A binder for this site on the mucin-binding protein of Bombilactobacillus mellis has to cover a chemically mixed surface. Strands and an adjoining loop present aliphatic side chains, which favor burial, close to aspartates and an arginine, which are costly to take out of water without a polar partner. The binder here was a 119-residue nanobody (VHH).

Target sequence: MKTSETKSLIRTVNIHRPSGTIQTYRQPVVLVRTVYVNAVNGAKSYGSWSVGSWDAVPVPVITGYTASQAQVAAQQVTAQDSDQLLDIYYTKA

Starting nanobody: QVQLQESGGGLVQAGGSLRLSCAASGITISDYYVAWYRQTPGKQRERIAIILLSGTTKYVDSVKGRFTISRDDAKNTMYLQMNSLIPEDTAVYYCNLEDVLSEPLQEFWGRGTQVTVSS

A model of the two together, with the target as the first chain:
């Protein structure tokens, strides 16, 4: 018998604009693997996890300010990765 | 029915400590990001501490090294240990659960507990 198992990972990017407005990007990825269940004894074995990605997130250039992080790069996501929370702030240049 | 109930707030002298608790009912906190927010009158509510699903914790700079967020999934309760309190920490503190995977985003809030730090 075959079933599937999922694992969800998310990168959240909060851009704290100088105006006080927070612009949020949520980038979920669902990874999946096959689960094989022995019909006689119920023992489980597992296929490989799928691989996903988080697309790059734009970080606006704001005149007179410096962002705490200039960019949020695209990233391949595997089952060994962890969810991420990025808070990007602006300071006067 | 989901309910979050904060406790442990009150009046404390500067330099003192408090431990806030947030007991959840009608929901299992282990599936959620858990966070503490605070709000002073006339200002926006600010997230000061959060635990991600991975267990990673994050803090705003103003509380780093003084505050520790934790959770006890067996007791369905989250905590905020607040040490070395200063008058600027005076605020209403709210616990928060966020289902980052829901569409639309679903979150739950406590009713808040007052913390007052005297100089």
């Amino acid at each position: 018998m075959k079933t599937s198992e999922t694992k969800s990972l998310i990168r959240t990017v909060n851009i704290h604009r100088p105006s006080g407005t927070i612009q949020t990007y949520r980038q979920p990825v669902v990874l999946v693997r096959t689960v094989y269940v022995n019909a006689v004894n119920g023992a489980k074995s597992y296929g490989s996890w799928s691989v996903g990605s988080w697309d790059a997130v734009p970080v606006p250039v704001i005149t007179g300010y410096t962002a705490s992080q200039a960019q949020v790069a695209a990233q391949q996501v595997t089952a060994q990765d962890s969810d991420q929370l990025l808070d990007i702030y602006y300071t006067k240049a | 029915q989901v309910q979050l109930q904060e406790s442990g707030g009150g009046l404390v002298q500067a330099g003192g400590s408090l431990r806030l608790s947030c007991a959840a009912s009608g929901i299992t906190i282990s599936d959620y990001y858990v966070a503490w927010y605070r709000q002073t009158p006339g200002k926006q509510r600010e997230r000061i501490a959060i635990i991600l699903l991975s267990g990673t914790t994050k803090y705003v700079d103003s509380v780093k090294g003084r505050f520790t967020i934790s959770r006890d999934d067996a007791k369905n309760t989250m905590y905020l240990q607040m040490n070395s309190l200063i008058p600027e920490d005076t605020a209403v503190y709210y616990c928060n659960l966020e289902d980052v995977l829901s569409e639309p985003l679903q979150e739950f809030w406590g009713r808040g507990t007052q913390v007052t730090v005297s100089s």

All structures were predicted, and every effect on binding described here came from a calculation on the modelled interface, with no experiment behind it. Residues are numbered sequentially along each chain, without an antibody numbering scheme.

In the starting model, the nanobody's CDR1 and CDR2 gathered around the target's loop residue D83 and the neighboring Q84 and L85, while framework R47 formed a salt bridge with target D87. CDR3 reached target S8, I10 and R26. Each mutant was made from the best design so far and compared with it.

The first mutant carried Y33H in CDR1, where the tyrosine had packed against target D83 and hydrogen-bonded to it. It underperformed the starting design in silico and was dropped. No reliable pose was predicted, so its contacts were unknown. Histidine can also donate a hydrogen bond, but its smaller ring may have offered too little reach and surface.

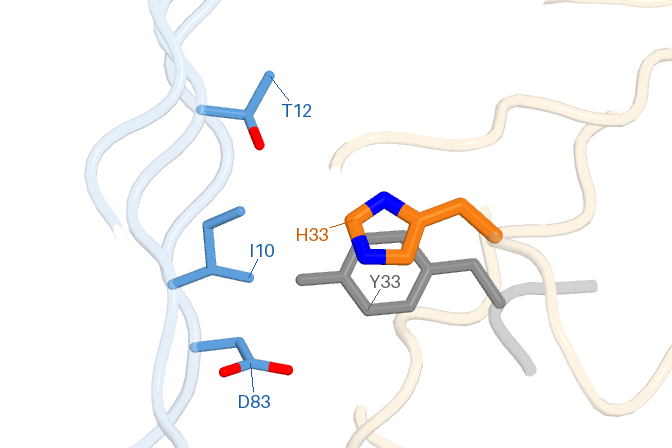
Y33H is shown with target I10, T12 and D83; in the close-ups, the old side chain is gray, the new one orange and the target's residues blue. Only one of the repeated predictions is pictured each time, with dashes for its possible hydrogen bonds; the discussion ignores those that don't recur across predictions.

Y33V replaced the same tyrosine, D83's packing and hydrogen-bonding partner, with a short branched side chain. This mutant also underperformed in silico and was set aside. Its placement on the target was uncertain. Valine has neither a ring nor a side-chain donor, and together with the histidine result this suggested that position 33 tolerated shrinking poorly.

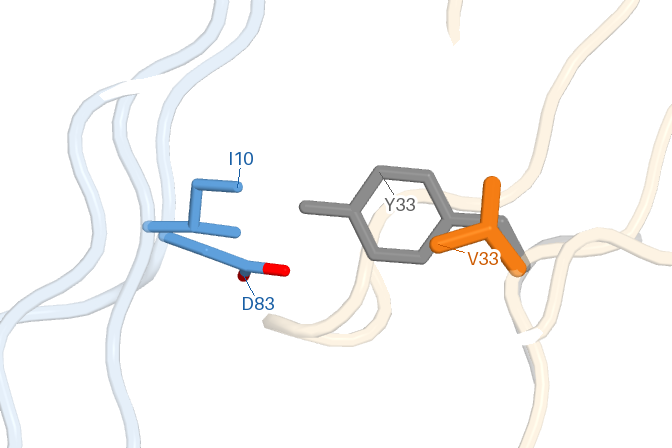
Y33V, laid onto the earlier design's pose, is shown with target I10 and D83.

In CDR2, L52M changed a leucine that had rested against target D83, Q84 and L85. The mutant underperformed in silico, and leucine stayed. The prediction did not settle on a dependable complex. Methionine is similarly hydrophobic but longer and more flexible, so the compact, branched shape of leucine may have mattered.

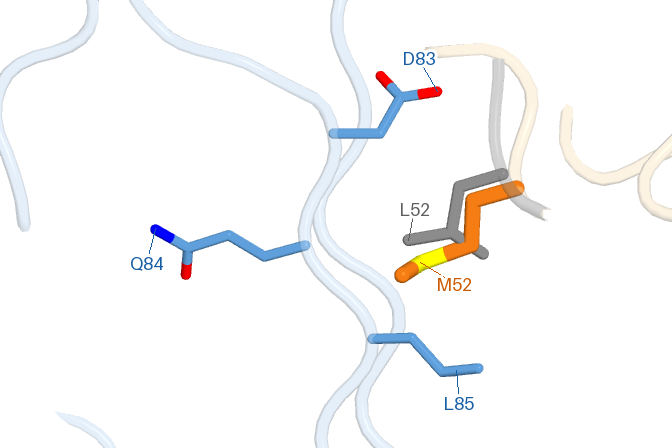
L52M is shown with target D83, Q84 and L85.

E98Q removed the charge from a CDR3 glutamate that had formed a salt bridge with target R26. It outperformed the starting design in silico and became the best design so far. Q98 itself made no persistent contact, and nanobody L52 lost its packing on Q84. Elsewhere in CDR3, however, E103 took over the salt bridge to R26, and V100 and S102 gained backbone hydrogen bonds to that arginine. Releasing the original ion pair probably let the loop engage R26 in a more favorable arrangement.

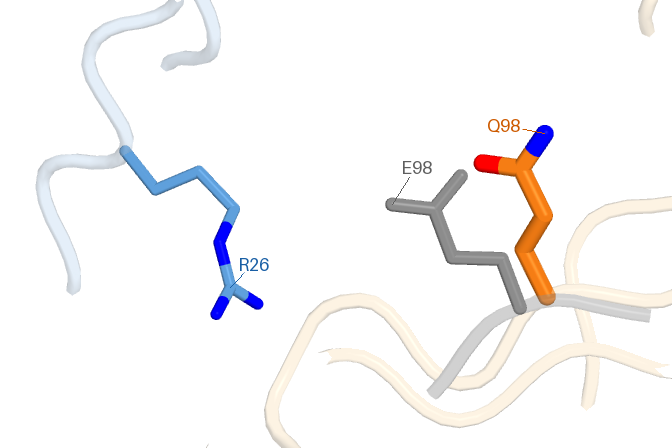
E98Q is shown with target R26.

On that background, Y33W put a larger aromatic ring in place of the tyrosine that lay against target D83 and hydrogen-bonded to it. In silico the mutant outperformed the E98Q design, and it was carried forward. W33 kept both interactions with D83 and also packed on target I10, T12 and L85. In CDR2, L52 regained Q84, and L53 and S54 showed backbone hydrogen bonds to D83. The indole likely suited this spot because it could cover the aliphatic patch while still offering a donor to the aspartate, consistent with the poorer showing of histidine and valine.

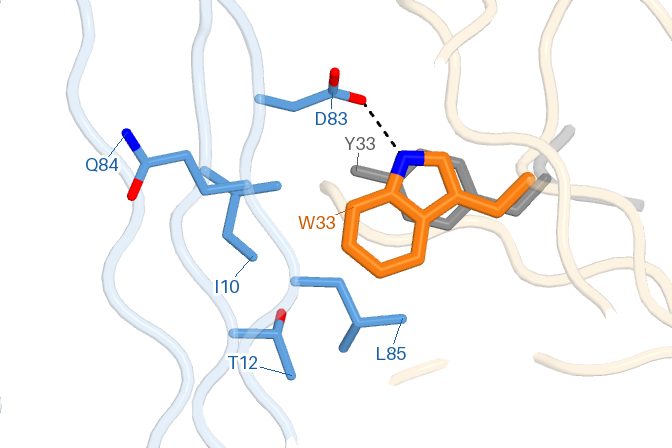
Y33W is shown with target I10, T12, D83, Q84 and L85.

D99E lengthened by one methylene a CDR3 aspartate that had only grazed target R26. The mutant underperformed by a wide margin in silico and was discarded. E99 found no stable partner on the target, and the backbone hydrogen bond from nanobody S102 to R26 disappeared. That loss hardly explained so large a drop, but the aspartate may have helped hold the loop in shape.

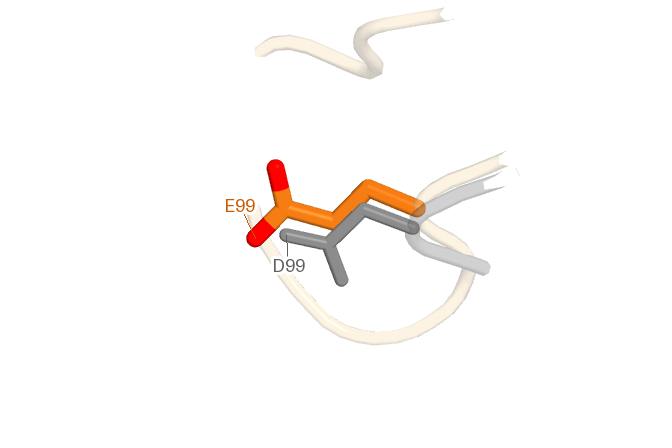
D99E is shown, with no target residue close enough to be drawn.

K58W replaced a CDR2 lysine that had packed on target L85 and hydrogen-bonded to its backbone. It underperformed severely in silico, so lysine was retained. The nanobody adopted a different pose, with W58 against target Y25 and P58. A bulky, rigid indole presumably could not reproduce the way a slender lysine lay along L85 and reached its backbone. The new packing belonged to another arrangement of the complex and did not compensate.

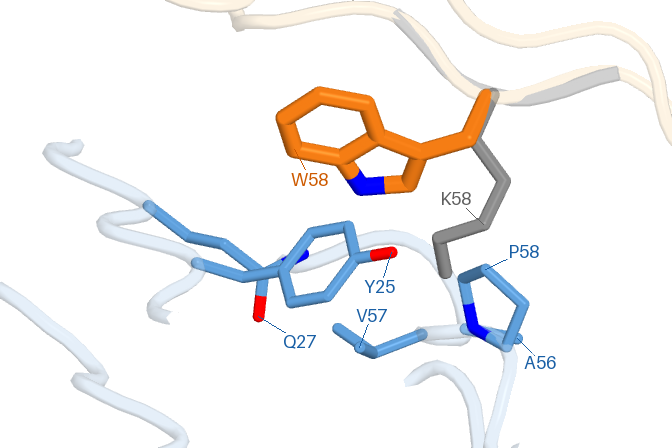
K58W is shown with target Y25, Q27, A56, V57 and P58, the old binder having been laid onto the new pose.

L53N introduced a polar side chain at a CDR2 position that had made a backbone hydrogen bond to target D83. The mutant roughly matched the best design so far in silico and was not adopted at this point. N53 only brushed D83, nanobody S54 lost its hydrogen bonds to that aspartate, and L52 lost Q84. Meanwhile K58 gained a salt bridge to target D87, which may have offset those losses.

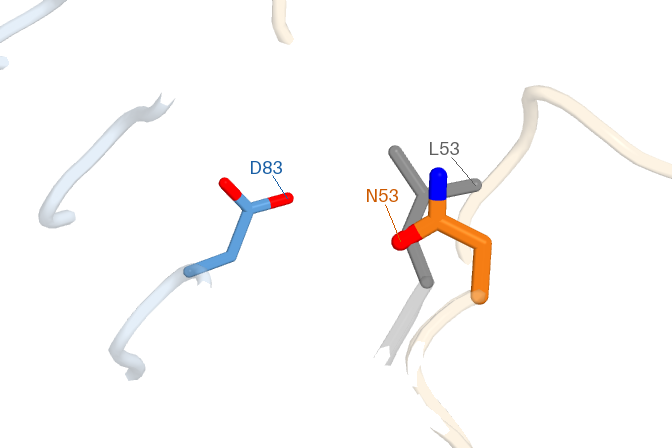
L53N is shown with target D83.

L53V tested a smaller hydrophobic residue in place of the same leucine, with its backbone bond to target D83. It neither outperformed nor underperformed appreciably in silico, and the best design so far stood. V53 had no lasting contact, and the S54 bonds to D83 and the L52 packing on Q84 again vanished. Since no compensating bridge appeared this time, the simpler reading of both mutants was that these contacts contributed little.

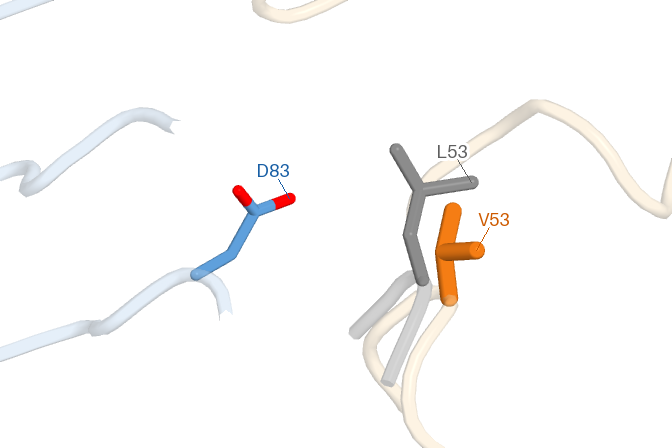
L53V is shown with target D83.

The next mutant combined L53E in CDR2 with P104T in CDR3. The leucine had made its backbone bond to target D83, and the proline had lightly touched target R26. The pair underperformed heavily in silico, and neither mutation was kept. No trustworthy pose emerged. A glutamate near D83 could have been repelled, and losing the proline could have loosened CDR3, but the two effects could not be separated.

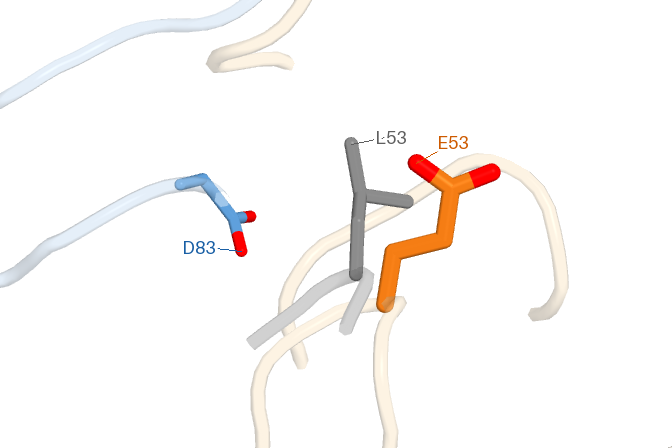
L53E, in the mutant laid onto the earlier design's pose, is shown with target D83.

L53N was then paired with L101R. L53 had bonded to target D83 through the backbone, while L101 in CDR3 had packed on target S8 and I10. This mutant outperformed the best design so far in silico, and both mutations were carried forward. R101 gave up I10 but stayed against S8 and formed a salt bridge with D83. As with L53N alone, N53 only skimmed D83, S54 lost its bonds there, and K58 paired with D87. Because L53N had been neutral by itself, the gain most likely came from the arginine, which could pack with its stem and meet the aspartate with its charged tip. L101R was not tested without N53.

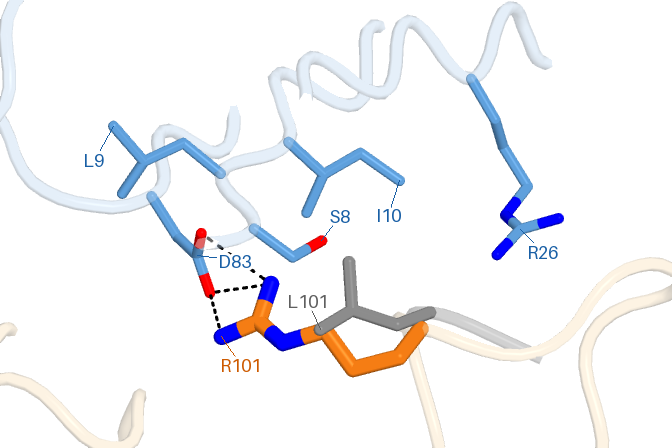
L101R is shown with target S8, L9, I10, R26 and D83.

S102Q enlarged a CDR3 serine that had made a backbone hydrogen bond to target R26. Performance in silico was essentially unchanged, and serine remained. Q102 made the same bond, as might be expected of an interaction that did not use the side chain.

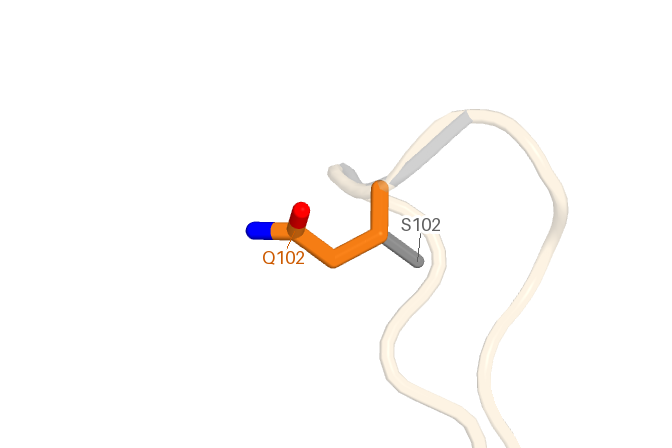
S102Q is shown, with no target residue near enough to be drawn.

Y32F removed the hydroxyl from a CDR1 tyrosine that had no consistent contact with the target. The mutant performed on a par with the best design so far in silico and was not taken up. F32 likewise stayed clear of the target, so the hydroxyl appeared dispensable for predicted binding.

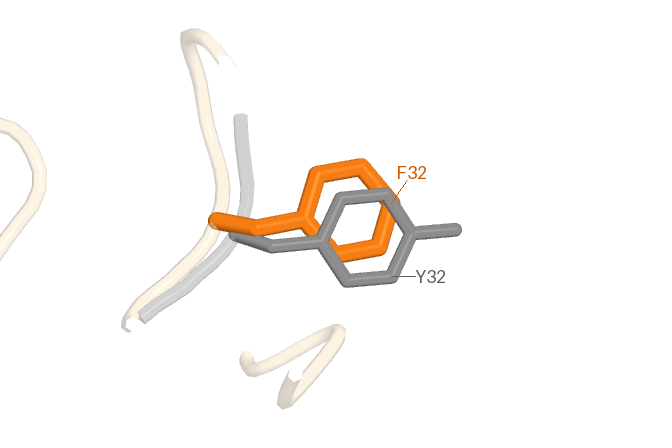
Y32F is shown, with no target residue lying close enough to be drawn.

L52F placed an aromatic ring where the CDR2 leucine had packed on target D83, Q84 and L85. It sharply underperformed in silico and was rejected. The complex could not be modelled with confidence. Taken with L52M, this suggested that the position needed leucine's shape, and that hydrophobicity alone was insufficient.

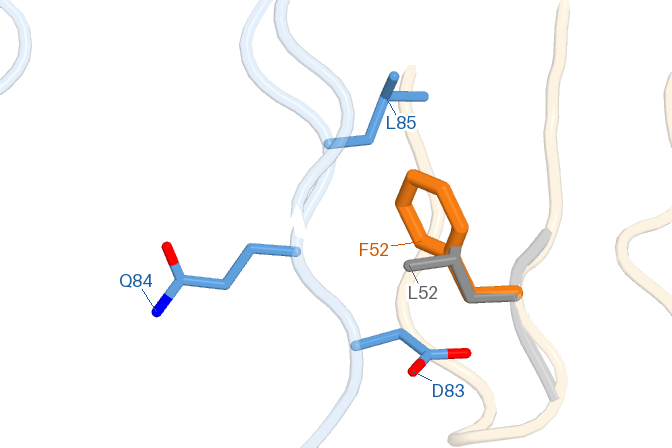
L52F, laid onto the earlier design's pose, is shown with target D83, Q84 and L85.

K58D and L105E together introduced acids into CDR2 and CDR3. K58 had hydrogen-bonded to the backbone of target L85, packed on L85 and D87, and formed a salt bridge with D87; L105 had packed on target R26. The double mutant underperformed in silico, leaving the best design so far in place. E105 made a salt bridge with R26, but D58 sat close to the like charge of D87. Repulsion and the lost lysine contacts plausibly outweighed the new ion pair, although neither mutation was examined alone.

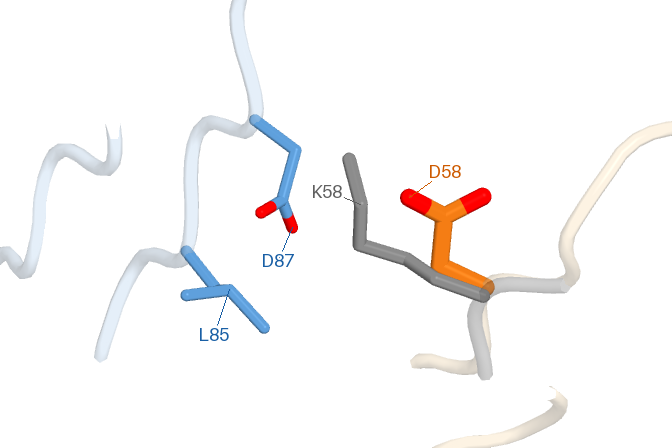
K58D is shown with target L85 and D87.

W33R was combined with L105I. The CDR1 tryptophan had covered target I10, T12, D83 and L85 and hydrogen-bonded to D83, and the CDR3 leucine had lain against target R26. In silico this mutant underperformed and was not retained. The pose changed: R33 held no steady contact, while I105 formed a main-chain hydrogen bond with the backbone of R26. Loss of the broad indole surface would fit the other results at position 33, but a contribution from L105I could not be excluded.

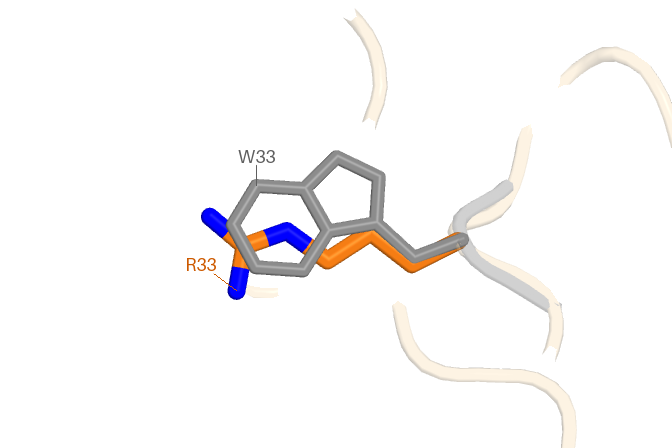
W33R is shown with the old binder laid onto the new pose and no target residue close enough to be drawn.

The best design overall carried Y33W, L53N, E98Q and L101R. It far outperformed the starting nanobody in silico, and its interface was predicted with confidence.

Final nanobody: QVQLQESGGGLVQAGGSLRLSCAASGITISDYWVAWYRQTPGKQRERIAIILNSGTTKYVDSVKGRFTISRDDAKNTMYLQMNSLIPEDTAVYYCNLQDVRSEPLQEFWGRGTQVTVSS

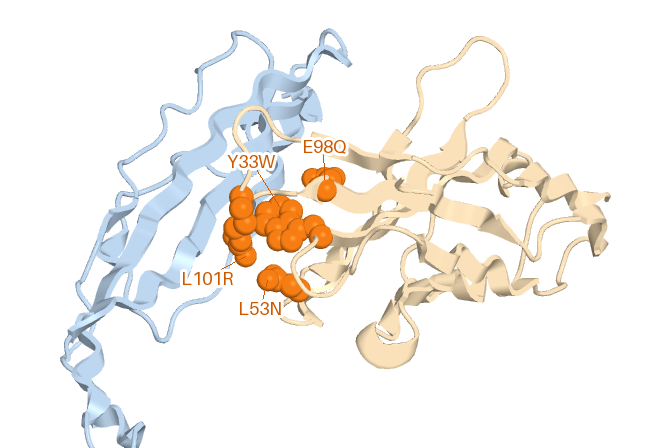
The whole final complex is shown with the target in pale blue, the binder in pale orange and the side chains that differ from the start as orange spheres.

For this target, the predictions favored a large aromatic with a hydrogen-bond donor at nanobody position 33, where tryptophan spanned target I10, T12 and L85 and bonded to D83. Aliphatic residues completed that cover, with leucine at 52 on the D83 to L85 stretch, I50 on L85 and V100 on I10. The target's acids were best met by long cationic side chains, R101 for D83 and K58 for D87, the latter alongside the untested R47. Target R26 was best engaged by the CDR3 backbone at 100 and 102, the E103 carboxylate and L105 packing, with a neutral glutamine at 98 and aspartate kept at 99. Positions 32, 53 and 102 accepted the neutral substitutions tried. The predictions argued against smaller residues at 33, methionine or phenylalanine at 52, glutamate at 99 and tryptophan at 58. Less certainly, since the evidence came from double mutants, they also disfavored arginine at 33 and acids placed near the target's D83 or D87.